# Shaping a minibinder against bacterial HPr

The starting design is a helical minibinder of 94 residues, set against a bacterial phosphocarrier protein of the HPr family.

Target sequence: MEHITESVLIQNKFGLHARAASVFVHTAARFSSEIKIGRNGDNDFVNGKSILGVLCMAVSPGNKIIIRAIGKDARVAMDALIELVNNKFGEEE

Starting binder sequence: SDEEESKALAAYIEHFIKLFERIEDYLAKDEKKEKAKKALRKAIKDLKKLAKKIKKNLKNYKKYRKEYAKILRSFFKGMDEEEFKKLVEEVSSQ

Folding the sequences together gives this model.
């Protein structure tokens, strides 16, 4: 069982807004690993497979998020989520 | 700073309002989505009120973030998460 934690910068124009949050949650849901996500500087982590939780963080551009992945496919899940964030959730800006 | 974070939150909320209004327009003729439409109308009203509050006083970001979270929790009591994700995809594809 793998337990991976990574930090990534949110750079797309609108941040983890509804479209980006939806894409994040959909991507996370493809993996069996537990996905937790937190805003840098917060003590609380939310379910990365829940759009309510992700949106409540109100992550703006320039904020870092922390992703935790726990499970047998944790590394594959983390790589996919990091790639998604670095590709700006498929947004041109 | 507290003021910079509050400005960013207000901008974040303004984009939410525009999105919610587009979803509301998309659903306008759908007679079977009354619960979702009611949740959208309430959320838009509450978010507009919060955005105005933030713009008047940029101090107290953490309080505003908590108010924003309460509005979202209330919204998702009337709006299914899977349905919301589909609606966001529908109106964002233009």
């Amino acid at each position: 069982m793998e337990h991976i934690t990574e930090s990534v910068l949110i750079q797309n124009k609108f941040g983890l807004h509804a479209r980006a949050a939806s894409v994040f949650v959909h991507t996370a849901a493809r993996f069996s690993s537990e996905i937790k996500i937190g805003r840098n500087g917060d003590n609380d982590f939310v379910n990365g497979k829940s759009i309510l939780g992700v949106l409540c963080m109100a992550v703006s551009p320039g904020n870092k998020i922390i992703i935790r992945a726990i499970g047998k496919d944790a590394r594959v899940a983390m790589d996919a989520l990091i790639e998604l964030v670095n590709n700006k959730f498929g947004e041109e800006e | 700073s507290d003021e910079e974070e509050s400005k960013a939150l207000a901008a974040y909320i303004e984009h939410f309002i525009k999105l919610f209004e587009r979803i509301e327009d998309y659903l306008a003729k759908d007679e079977k989505k009354e619960k979702a439409k009611k949740a959208l109308r309430k959320a838009i009203k509450d978010l507009k009120k919060l955005a105005k509050k933030i713009k008047k006083n940029l101090k107290n970001y953490k309080k505003y973030r908590k108010e924003y979270a309460k509005i979202l929790r209330s919204f998702f009591k009337g709006m299914d998460e899977e349905e919301f994700k589909k609606l966001v995809e529908e109106v964002s594809s233009q």

The binder's helix 1 lays Tyr12, His15 and Phe16 around the target's His17 loop. Helix 3 places Tyr68, Ala69, Leu72 and Phe76 along the target's helical stretch of Ile51, Leu52, Leu55 and Cys56. Helix 4 reaches the target's Ile51, Ala18 and Arg19. Binder Glu5 and Arg65 form salt bridges with target Arg39 and Asp42, respectively.

All structures here are computed, and each effect reflects a model's assessment of the interface rather than a measurement. Every trial mutates the best design so far and is compared with it.

## The binder's face toward Cys56 and His17

Trial 1. What happens on changing alanine 69 to phenylalanine, in helix 3?

Prediction: The effect is strongly negative, and alanine stays. Both side chains rest on target Cys56, so the ring finds no new partner. Contacts shift elsewhere, with binder Phe76 leaving target Leu55 and binder Glu81 losing its hydrogen bond to the target's Ile51 backbone. The ring may be too bulky for the gap.

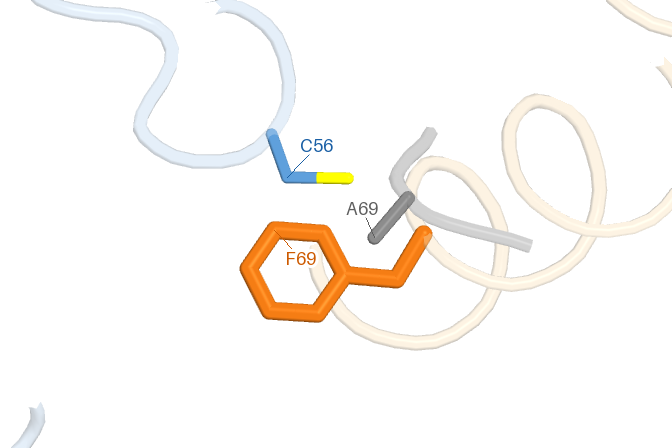
Alanine 69 to phenylalanine beside target Cys56, with the old side chain gray, the new one orange and the target blue. The close-ups each come from a single predicted structure, whose polar contacts are dashed; a bond that most other predictions lack is treated as absent in the text.

Trial 2. How does the binder fare with tyrosine 12 to isoleucine, alanine 69 to methionine and phenylalanine 76 to leucine?

Prediction: Binding is greatly reduced, and none is kept. Tyr12 hydrogen-bonds to the target's Leu16 backbone and packs against Leu16, His17, Ala58 and Val59, while isoleucine reaches only Ala58 and Ser60. Met69 still meets target Cys56. Leu76 retains target Leu52 but gives up Ile51 and Leu55. Losing either ring could matter, but the trial cannot apportion blame.

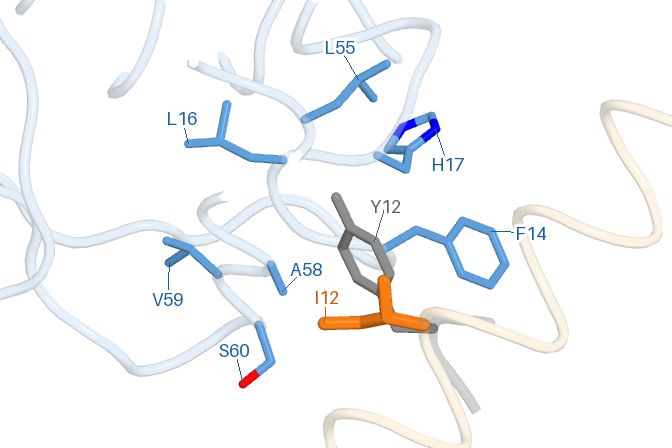
Tyrosine 12 to isoleucine among target Leu16, His17, Ala58, Val59 and Ser60.

Trial 3. Does reversing a charge in a binder loop, glutamate 31 to lysine, matter?

Prediction: Binding is unchanged, and the mutation is not adopted. Neither residue makes lasting contact with the target, which probably explains the indifference.

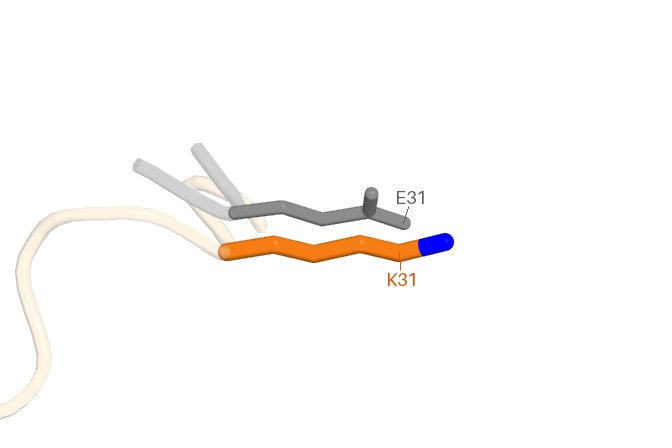
Glutamate 31 to lysine, with no target residue near enough to draw.

Trial 4. What follows from leucine 72 to threonine, in helix 3?

Prediction: The mutation is damaging, so leucine remains. Leu72 lies against target Leu55 and Cys56, whereas threonine touches Leu52 and Cys56. Binder Arg65 also loses its salt bridge to target Asp42. A shorter, more polar side chain probably covers this hydrophobic patch less well.

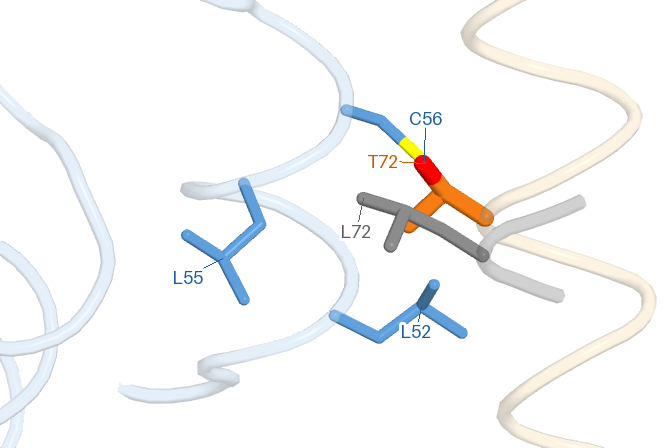
Leucine 72 to threonine beside target Leu52, Leu55 and Cys56.

Trial 5. What does tyrosine 12 to valine do by itself?

Prediction: The effect is strongly negative, and tyrosine is retained. Valine merely grazes target Phe14, giving up tyrosine's hydrogen bonds and its packing from Leu16 across to Val59. Binder Tyr68 also stops packing on target Leu55 and Cys56. A small, branched side chain seems unable to fill the ring's place between the target's loops.

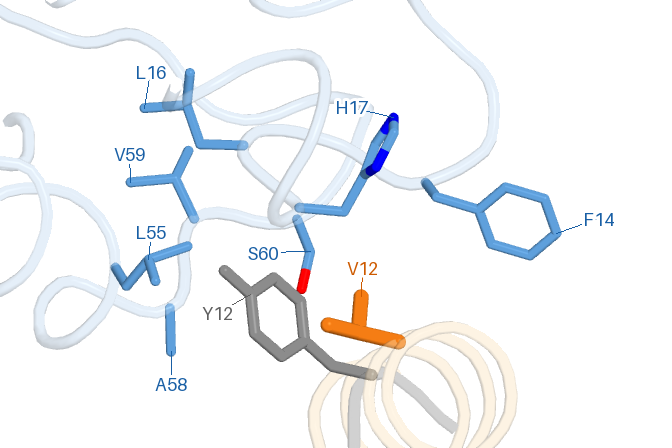
Tyrosine 12 to valine near target Phe14, Leu16, His17, Ala58 and Val59.

Trial 6. What comes of tyrosine 12 to lysine, together with glutamate 81 to tryptophan and serine 92 to glutamine in helix 4?

Prediction: The combination is severely damaging and is discarded. It replaces the ring at target Leu16 and His17, the carboxylate that hydrogen-bonds to target Ser50 and the Ile51 backbone, and the serine beside target Arg19. The mutant cannot be placed reliably on the target, so its contacts offer no explanation.

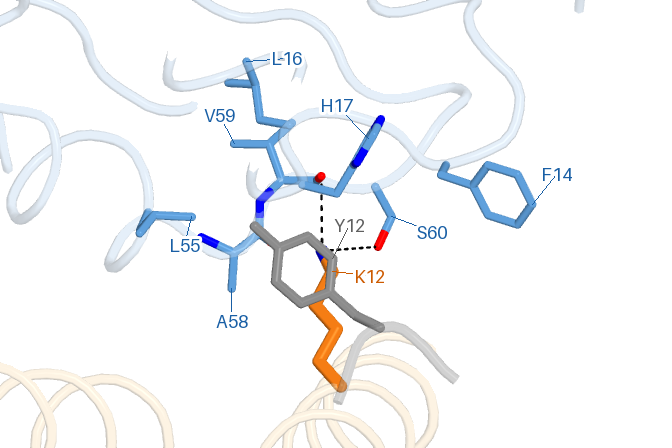
Tyrosine 12 to lysine, shown with target Leu16, His17, Ala58 and Val59.

Trial 7. How does serine 92 to tryptophan, near the binder's C-terminus, affect the interface?

Prediction: It is tolerated but not taken forward. Serine touches target Arg19, and tryptophan adds His17 and Glu91. The extra contact brings no clear benefit, perhaps because it lies at the rim.

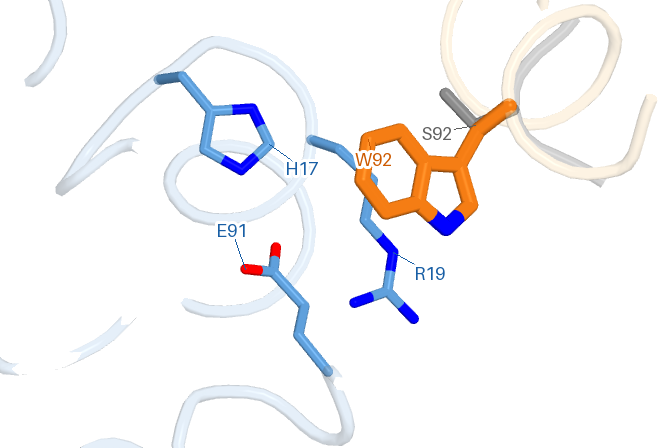
Serine 92 to tryptophan beside target His17, Arg19 and Glu91.

Trial 8. What about phenylalanine 16 to leucine, in helix 1?

Prediction: Binding is essentially unchanged, and the starting design stands. Phe16 packs on target His17 and Leu55 and makes a backbone hydrogen bond to His17, while leucine only brushes Ala18. New contacts may compensate, including binder Leu19 with target Ala18 and binder Phe84 with target Leu55.

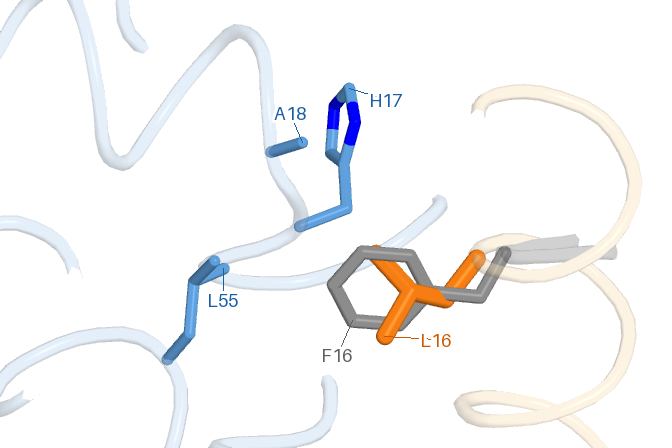
Phenylalanine 16 to leucine near target His17, Ala18 and Leu55.

## Along Ile51 and Leu52 and out to Arg39

Trial 9. What results from phenylalanine 20 to methionine in helix 1, with arginine 73 to lysine in helix 3?

Prediction: The effect is positive, and both mutations enter the best design so far. Their own contacts do not explain it: position 20 has no steady target partner either way, and lysine rests on target Leu52 as arginine does. Binder Phe16 and Leu19 now reach target Ala18, and binder Lys85 reaches target Val25, suggesting a small adjustment in fit that cannot be credited to either mutation alone.

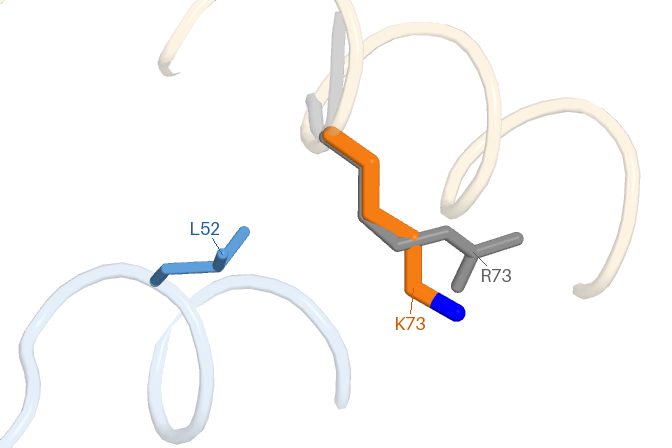
Arginine 73 to lysine beside target Leu52.

Trial 10. What is the effect of lysine 85 to methionine, in helix 4?

Prediction: Binding is improved, and Met85 is carried forward. Lysine packs against target Val25 and Ile51. Methionine keeps both and extends to Ser22 and His26. Its flexible, nonpolar chain probably settles between these target helices without the cost of burying a charge.

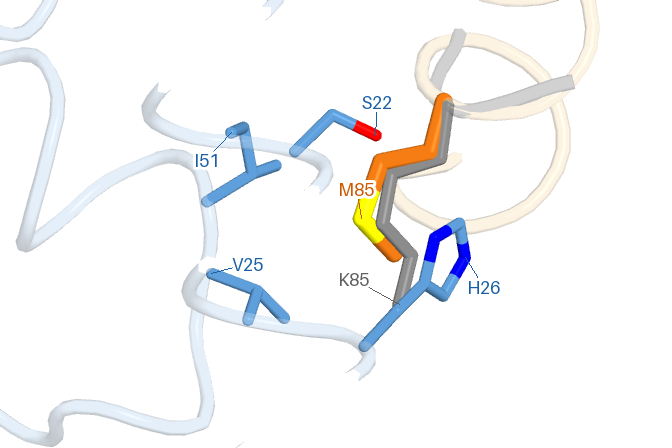
Lysine 85 to methionine among target Ser22, Val25, His26 and Ile51.

Trial 11. How does the design respond to phenylalanine 16 to leucine, glutamate 81 to histidine and phenylalanine 84 to asparagine?

Prediction: Binding is sharply reduced, and the set is dropped. Leu16 contacts target His17 in place of Ala18. His81 loses glutamate's hydrogen bonds to target Ser50 and the Ile51 backbone, and Asn84 scarcely reaches Ile51, against which phenylalanine packs. Since Leu16 is tolerated in trial 8, the helix 4 mutations are the likelier cause, separately or together.

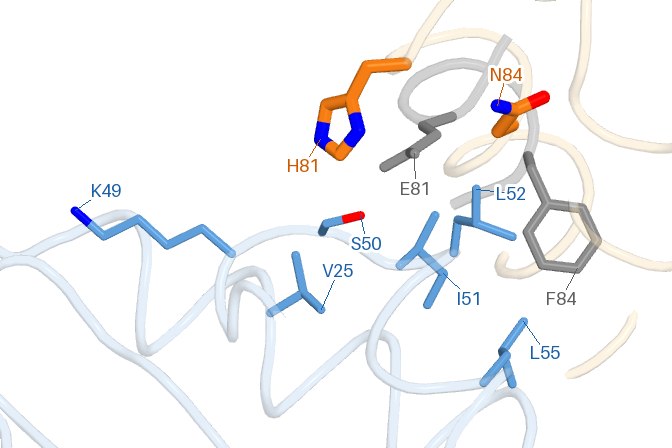
Glutamate 81 to histidine and phenylalanine 84 to asparagine around target Val25, Lys49, Ser50 and Ile51.

Trial 12. What happens with glutamate 5 to histidine, tyrosine 61 to arginine and methionine 85 to glutamine?

Prediction: The effect is negative, so all three are set aside. His5 loses glutamate's now faint contact with target Arg39. Arg61, in helix 3, replaces a hydrogen bond to that arginine with a nearby like charge. Gln85 holds only target Ile51, releasing Ser22, Val25 and His26. Repulsion and lost packing are both plausible causes.

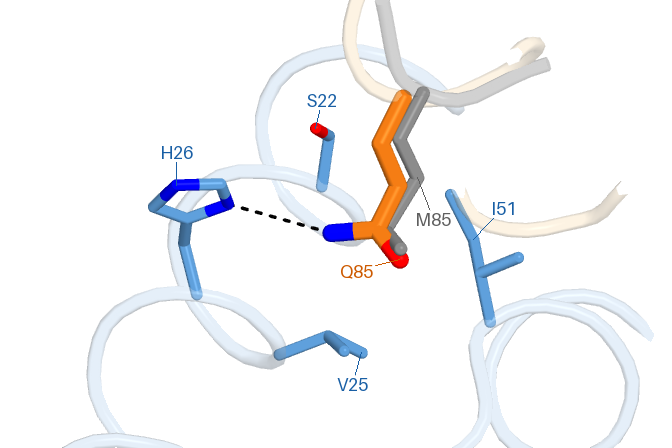
Methionine 85 to glutamine near target Ser22, Val25, His26 and Ile51.

Trial 13. What do arginine 65 to lysine, lysine 73 to glutamate and glutamate 82 to lysine do together?

Prediction: They are tolerated, though not retained. Lys65 loses the salt bridge to target Asp42 but hydrogen-bonds to the Met57 backbone, staying close to the positive Arg39. Glu73 still packs on target Leu52, and position 82 goes from skimming target His26 to no steady contact. These charges appear to matter little, unless their effects cancel.

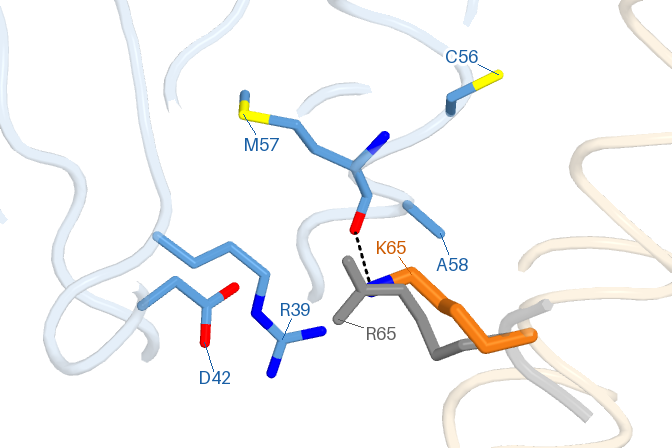
Arginine 65 to lysine among target Arg39, Asp42 and Met57.

## Helices 1 and 3 around His17 and Leu55

Trial 14. What follows from aspartate 2 to valine, phenylalanine 16 to leucine and leucine 19 to tryptophan, all in helix 1?

Prediction: The combination is advantageous, and all three join the best design so far. Position 2 stays clear of the target, and Leu16 touches target Ala18 more lightly than phenylalanine. Where Leu19 meets only target Ala18, tryptophan spreads across His17, Ala18 and Arg19 and hydrogen-bonds to His17. Its broad indole ring is the likeliest contributor, although no trial isolates it.

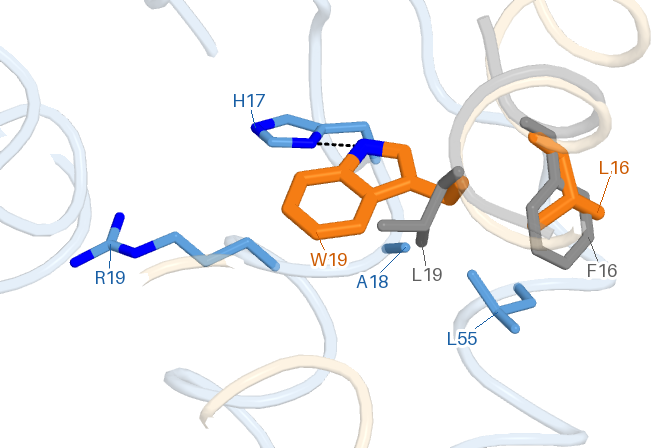
Leucine 19 to tryptophan and phenylalanine 16 to leucine beside target His17, Ala18, Arg19 and Leu55.

Trial 15. How does tyrosine 68 to arginine, in helix 3, fare?

Prediction: It is highly damaging, and tyrosine stays. Tyr68 packs on target Leu55 and Cys56 and hydrogen-bonds to the Leu55 backbone. Arginine bonds to the backbone of Cys56 and Ala58 but loses the packing. Polar contacts seem a poor substitute for a ring on this surface.

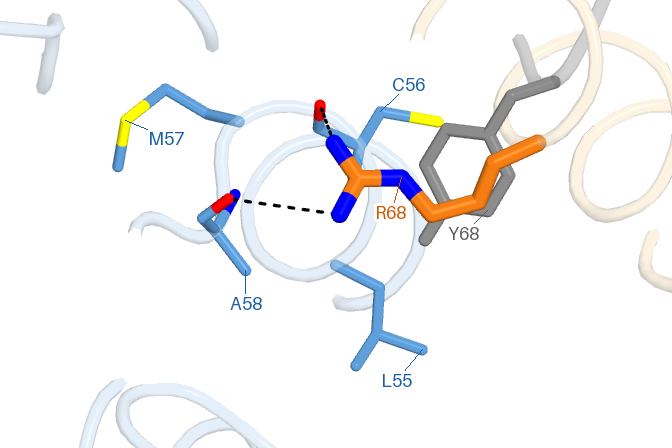
Tyrosine 68 to arginine beside target Leu55, Cys56 and Ala58.

Trial 16. What comes of tyrosine 12 to histidine with arginine 65 to glutamine?

Prediction: The effect is neutral, and neither is adopted. His12 moves the hydrogen bond from the target's Leu16 backbone to that of Leu55, and packs only on Ala58. Gln65 loses a hydrogen bond to the target's Cys56 backbone but removes a positive charge near Arg39. Histidine may manage where valine does not because it is a flat, hydrogen-bonding ring, though the glutamine could be offsetting a loss.

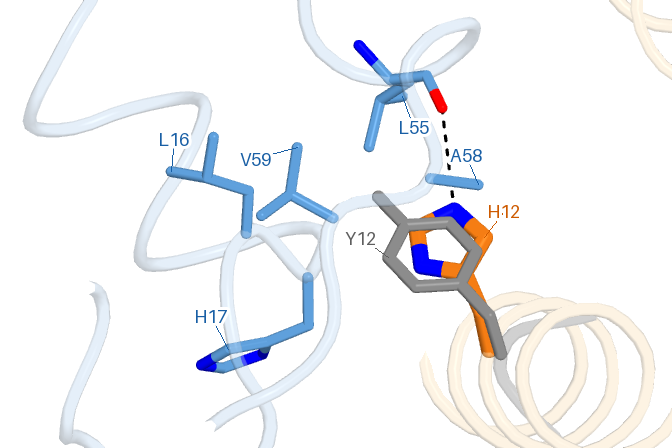
Tyrosine 12 to histidine among target Leu16, His17, Leu55, Ala58 and Val59.

Trial 17. What is the result of histidine 15 to asparagine with tyrosine 68 to phenylalanine?

Prediction: Binding is about the same, and the pair is not kept. Asn15 only skims target Phe14 and His17, where histidine packs. Phe68 lacks the hydroxyl that bonds to the target's Leu55 backbone, but its ring lies on Cys56 and Ala58. Read alongside trial 15, this suggests that the ring matters more than the hydrogen bond.

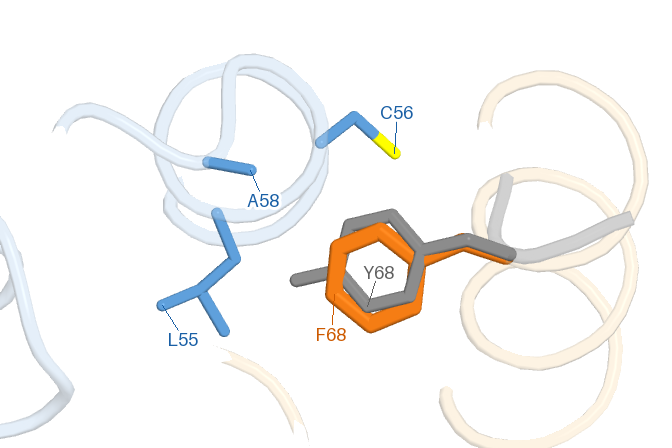
Tyrosine 68 to phenylalanine beside target Leu55, Cys56 and Ala58.

## The whole interface

The overall best design comes from trial 14 and carries Val2, Leu16, Trp19, Met20, Lys73 and Met85. Its predicted binding is much improved over the start, and its interface is modelled with confidence.

Final binder sequence: SVEEESKALAAYIEHLIKWMERIEDYLAKDEKKEKAKKALRKAIKDLKKLAKKIKKNLKNYKKYRKEYAKILKSFFKGMDEEEFMKLVEEVSSQ

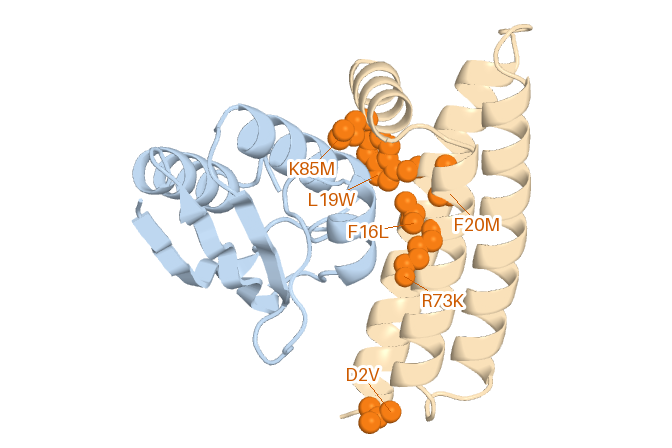
The final complex, with the target pale blue, the binder pale orange and side chains that differ from the start as orange spheres.

## What this target wants

The predictions favor hydrophobic cover over the target's Ile51, Leu52, Leu55 and Cys56, with an aromatic ring at binder position 68, leucine at 72 and a small residue at 69. Binder Phe76, Phe84 and the hydrogen-bonding Glu81 also look worth keeping, though they are changed only in combinations.

Around the target's His17, the predictions favor a hydrogen-bonding ring at binder position 12 and probably tryptophan at 19. Between the target's Val25 and Ile51, they favor methionine at binder position 85. Binder positions 15, 16, 31, 65, 73, 82 and 92 appear more permissive.

The changes to avoid are a bulky ring at binder position 69, a small aliphatic residue at 12, arginine at 68, threonine at 72 and, less certainly, added positive charge near the target's Arg39.